# Reading an ASCH domain interface, swap by swap

The surface this binder covers is mostly loops and strands, where a tryptophan and a leucine sit among positively charged side chains and accessible backbone groups. It belongs to a bacterial ASCH domain-containing protein. Every structure here is a model, and every verdict on binding comes from a computed assessment of the interface, not a measurement.

Target sequence: MWKAISLKQPWADLVCEGKKTVETRKWKTNYRGNLIICSSKKPNIYPNGYALCMVELYDIKPMKMIDEKDACIKLYPGAYSWFLRNLRKIDPPIPIKESLGIFELEIPILLG

The binder has 63 residues, arranged as three helices and a short tail.

Starting sequence: NNLTEAERRQRLADQIVELLNELGDAGFSVQEAIERIREALEAAYGVSDEEFYSIMEDVDGID

Each mutant is made from, and compared with, the best design so far, called the incumbent. Its swaps carry forward only if it takes that place.

## 1. D60Q and I62F

Binder D60, in helix 3, forms a salt bridge with target R25, touches L100 and hydrogen-bonds to the G101 backbone, while its own backbone bonds to R25 and W27. In the tail, I62 rests against target K26 and Y76.

Computed binding holds about level, and the incumbent stays. Q60 keeps its backbone bonds and L100 contact but loses the salt bridge and G101 bond, while F62 meets target I73 and Y76. Either both swaps are tolerated or one offsets the other.

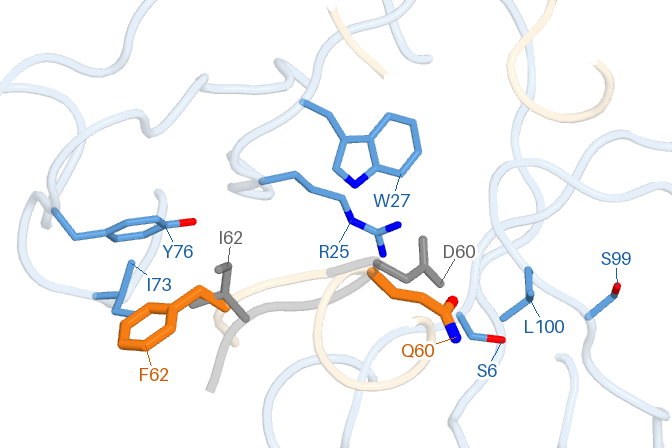
D60Q and I62F near target R25, W27, I73, Y76 and L100, with old side chains gray, new ones orange and target residues blue. Dashes in these pictures mark polar contacts in a single prediction; the text goes by what most predictions agree on, which may be fewer bonds.

## 2. N21I and Q31I

In helix 1, N21 hydrogen-bonds to the backbone of target K26 and K28 and leans on W27 and K28. Q31, in helix 2, bonds to the target backbone at L100 and I102.

This mutant ranks worse, and its placement on the target is uncertain. Isoleucine side chains cannot hydrogen-bond, a likely cause, though the pair leaves each swap's share unknown.

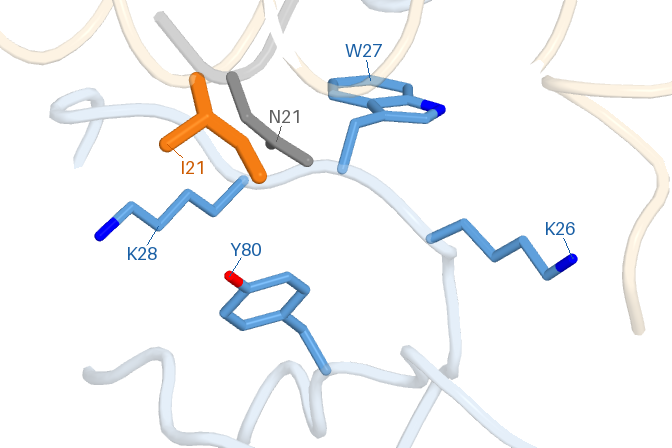
N21I beside target K26, W27 and K28.

## 3. N21Q

This swap keeps the amide that N21 offers the target's K26 and K28 backbone, but sets it one carbon farther out.

The result is a predicted loss, with no reliable model of the complex. Since the chemistry is preserved, the position probably depends on asparagine's exact reach.

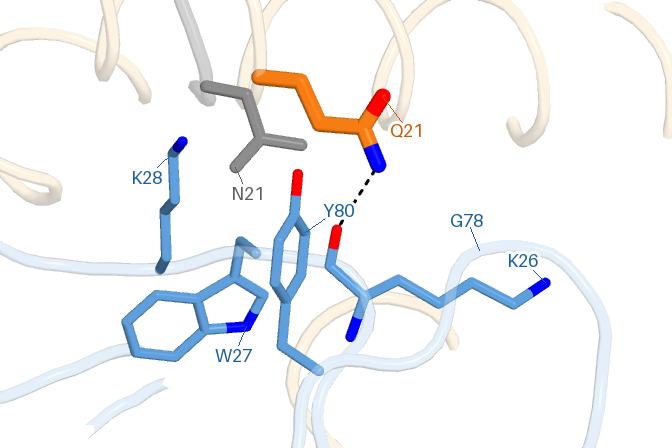
N21Q with target K26, W27, K28 and Y80.

## 4. G24K

G24, in helix 1, has no side chain and bonds to target N30 through its backbone. Lysine adds length and positive charge.

Computed binding goes down, and the new contacts cannot be read with confidence. Lysine may crowd the target loop or be repelled by its K28.

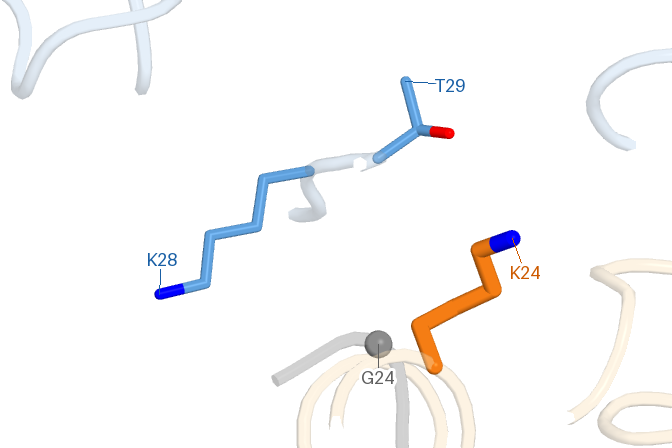
G24K next to target K28 and T29.

## 5. R11M and D63Q

Binder R11, in helix 1, has no consistent contact with the target. D63, at the tail's tip, touches target W11.

The ranking is essentially unchanged, so neither swap is kept. M11 also finds no lasting partner, while Q63 retains W11 and adds a hydrogen bond to target E23. A bond at a flexible chain end may be worth little, as it competes with water.

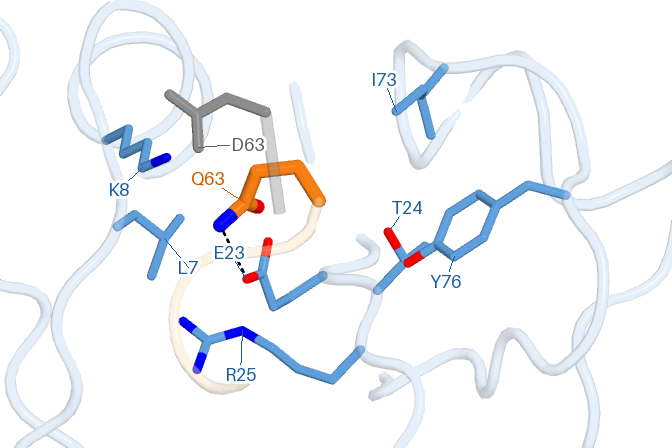
D63Q near target K8, E23 and T24, with the old binder laid onto the new pose.

## 6. L20G and D60E

L20, in helix 1, lies against target W27, and glycine removes that side chain. D60E lengthens the acid paired with target R25.

Together they are expected to reduce affinity, and no dependable pose emerges. Lost hydrophobic contact, a less stable helix or a displaced carboxylate could each contribute.

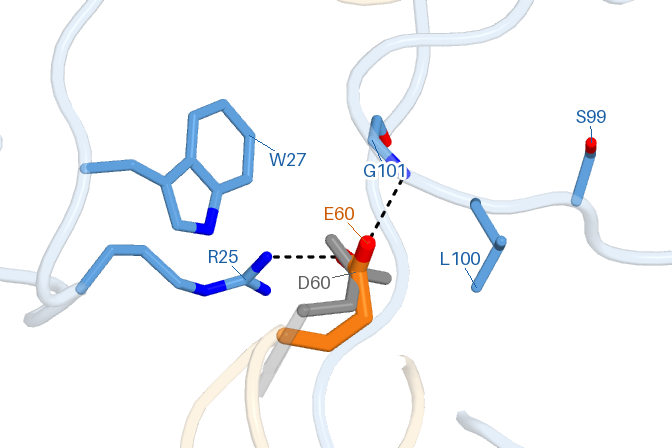
D60E among target R25, W27, L100 and G101.

## 7. N21Q and I62S

The longer amide again replaces N21, which bonds to the target backbone. Meanwhile, a small serine replaces I62 against target K26 and Y76.

This combination ranks worse and has no trustworthy bound structure. N21Q alone is already a predicted loss, so serine's effect remains unknown.

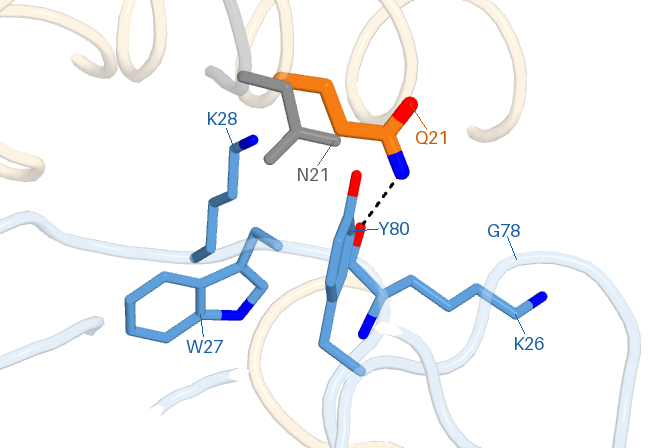
N21Q facing target K26, W27, K28 and G78.

## 8. D60I

A branched hydrocarbon replaces the binder aspartate that pairs with target R25 and bonds to G101.

The swap is predicted to weaken binding, and the geometry becomes uncertain. Lost charge may not be the whole story, since the mutant carrying neutral Q60 holds level. Isoleucine's shape or lack of polarity probably matters too.

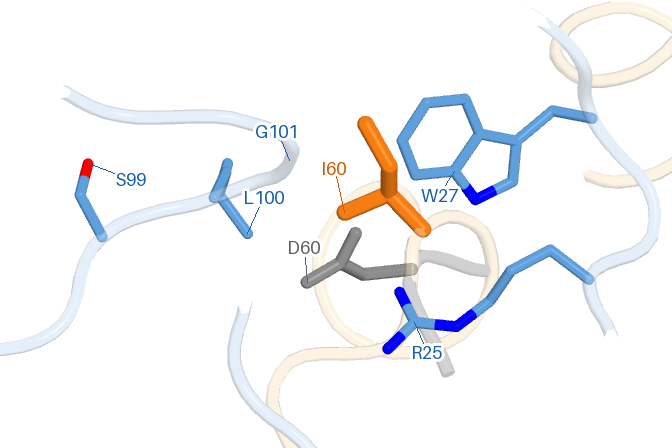
D60I near target R25, L100 and G101.

## 9. G24S

Binder G24, whose backbone bonds to target N30, receives a small polar side chain.

The predicted gain is large, and this mutant becomes the incumbent. S24 keeps the N30 bond and now nestles against target K28. Serine seems to fill a gap too small for lysine, and may also steady the helix better than glycine.

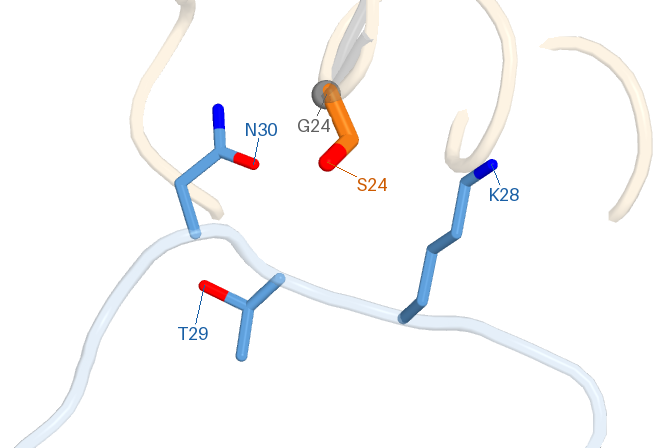
G24S alongside target K28, T29 and N30.

## 10. S24Y and M56Y

Tyrosines replace S24, which meets target K28 and N30, and M56 of helix 3, which touches target L100.

Computed binding falls sharply, leaving no credible pose. A bulky, rigid ring could overfill either site, and the pair does not tell us which.

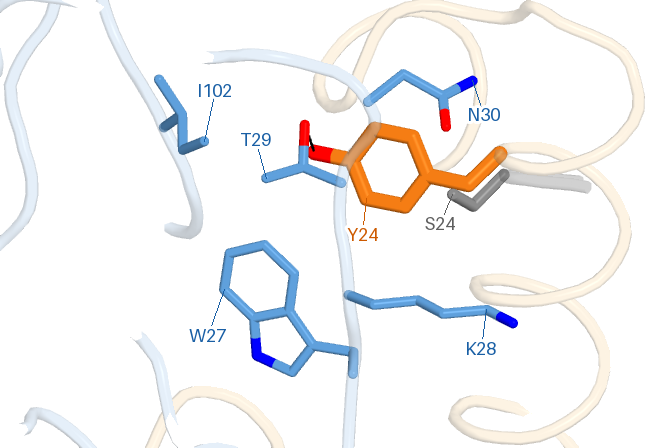
S24Y with target W27, K28, T29 and N30.

## 11. S24L and D60E

Leucine takes over from S24 beside target K28 and N30, while glutamate extends D60, the partner of target R25.

This mutant ranks far worse and cannot be placed reliably. Extra bulk at either position is a plausible cause. D60E has now appeared twice in predicted losses, but never alone.

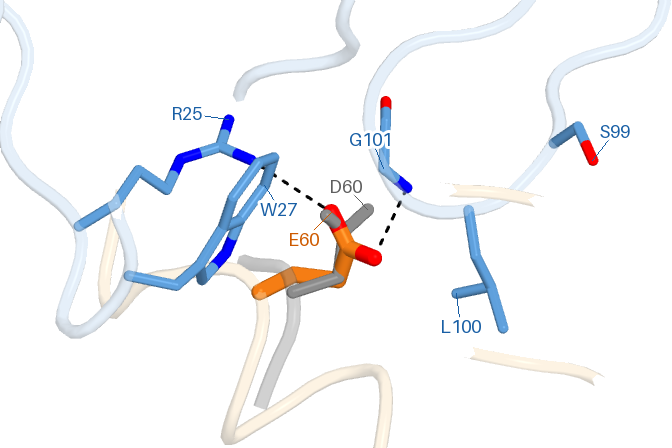
D60E beside target R25, S99, L100 and G101.

## 12. L20I and I62Y

Isoleucine shifts the branch point of L20, which rests on target W27. Tyrosine replaces I62, which in this incumbent only grazes target T24, R25, K26 and Y76.

The pair is expected to reduce affinity. I20 still reaches W27, but Y62 has no stable contact. Binder S24 also stops pressing against target K28, and binder I34 leaves target L100, suggesting a wider shift in fit.

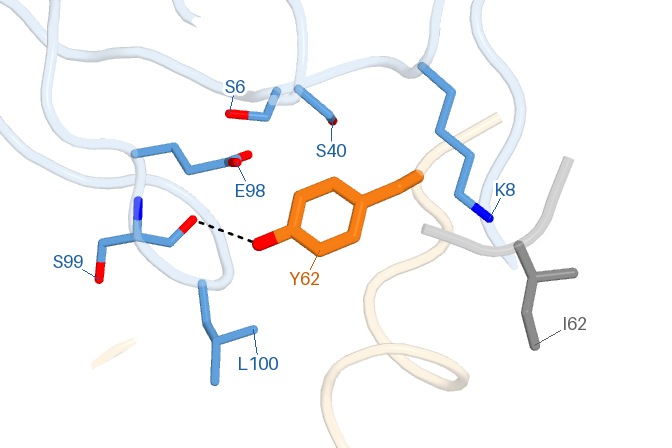
I62Y with target S6, K8 and E98, the old binder overlaid on the new pose.

## 13. N21M

Flexible, nonpolar methionine replaces the N21 amide that bonds to the backbone of target K26 and K28.

A large predicted loss follows, with no clear bound arrangement. Methionine could offer packing but cannot reproduce those hydrogen bonds, which again points to a need for a short amide.

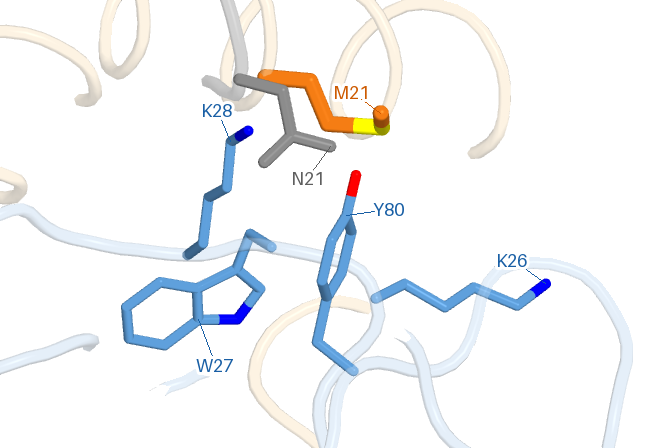
N21M next to target K26, W27, K28 and Y80.

## 14. L20M and I62R

Unbranched methionine replaces L20 against target W27. Arginine replaces I62, which only brushes target T24, R25, K26 and Y76.

Computed binding goes up, and both swaps join S24 in the new incumbent. M20 keeps the W27 contact. R62 lies along target S6 and L7, makes a backbone-to-backbone hydrogen bond with K8 and forms a salt bridge with E98, although binder I34 loses target L100. Anchoring the tail is an appealing explanation, but neither swap is tested alone.

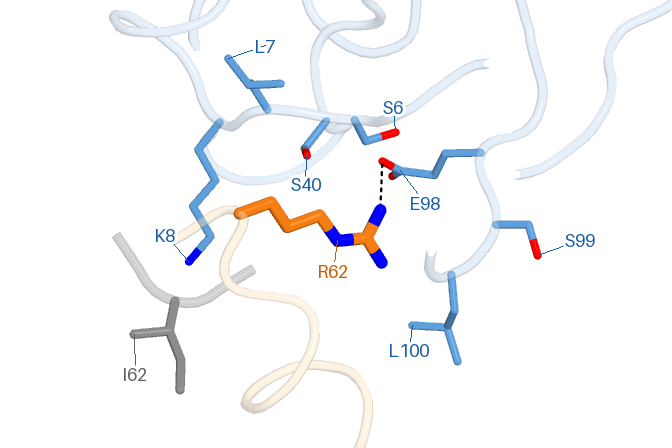
I62R by target S6, L7, K8 and E98, with the old binder laid onto the new pose.

## 15. M56Y and D60K

In helix 3, an aromatic ring replaces M56 against target L100, and lysine reverses the charge of D60 opposite target R25.

These swaps are predicted to weaken binding greatly, and the complex is too uncertain to interpret. Repulsion between K60 and target R25 is a likely factor, though tyrosine's bulk may contribute.

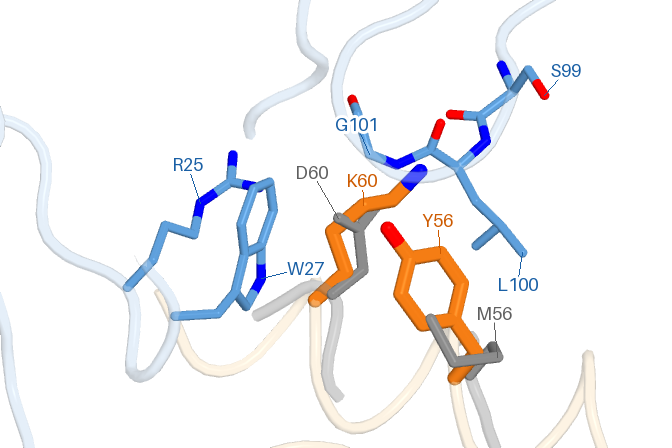
D60K and M56Y near target R25, W27 and L100, with the mutant laid onto the earlier design's pose.

## 16. L41F

L41, in helix 2, makes no persistent target contact. Phenylalanine offers a larger hydrophobic side chain.

Predicted binding stays about the same, and the incumbent remains. F41 does not engage the target either, which probably explains the indifference.

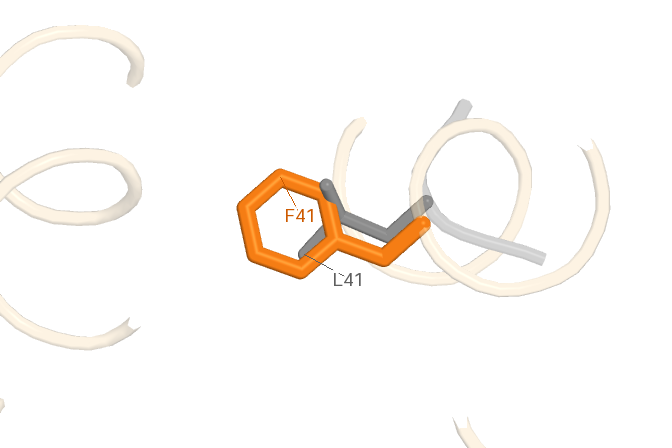
L41F, with no target residue close enough to draw.

## What this target wants

The best design is mutant 14, which carries L20M, G24S and I62R. It ranks far better than the start, and its interface is predicted with confidence.

Final sequence: NNLTEAERRQRLADQIVELMNELSDAGFSVQEAIERIREALEAAYGVSDEEFYSIMEDVDGRD

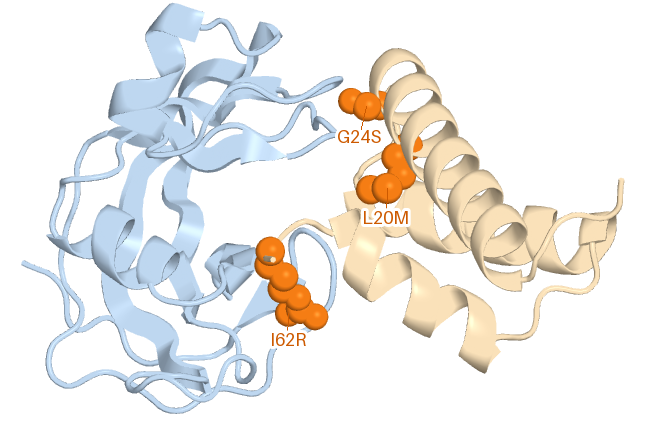
The final complex, with the target pale blue, the binder pale orange and side chains that differ from the start as orange spheres.

The predictions favor a first helix fitted closely to the target loop from K26 to N30. That means asparagine at binder position 21 for backbone hydrogen bonds, a small serine at 24, and a hydrophobic side chain such as methionine at 20 against target W27. Binder V17 touches target K26 and binder D25 pairs with target K28, though neither is varied.

Around target L100 and I102, the model uses hydrophobic contacts from binder V30, Y53 and M56, plus hydrogen bonds from Q31. Aspartate at binder position 60 suits target R25 and G101, with glutamine tolerated alongside F62. Arginine at 62, in company with M20, is favored and reaches target E98.

The predictions argue against replacing N21, or putting lysine at 24 or isoleucine at 60. Other large residues at 24, glycine at 20, isoleucine at 31, tyrosine at 56, glutamate or lysine at 60, and I20 with Y62 also look unfavorable, though that evidence comes only from paired swaps.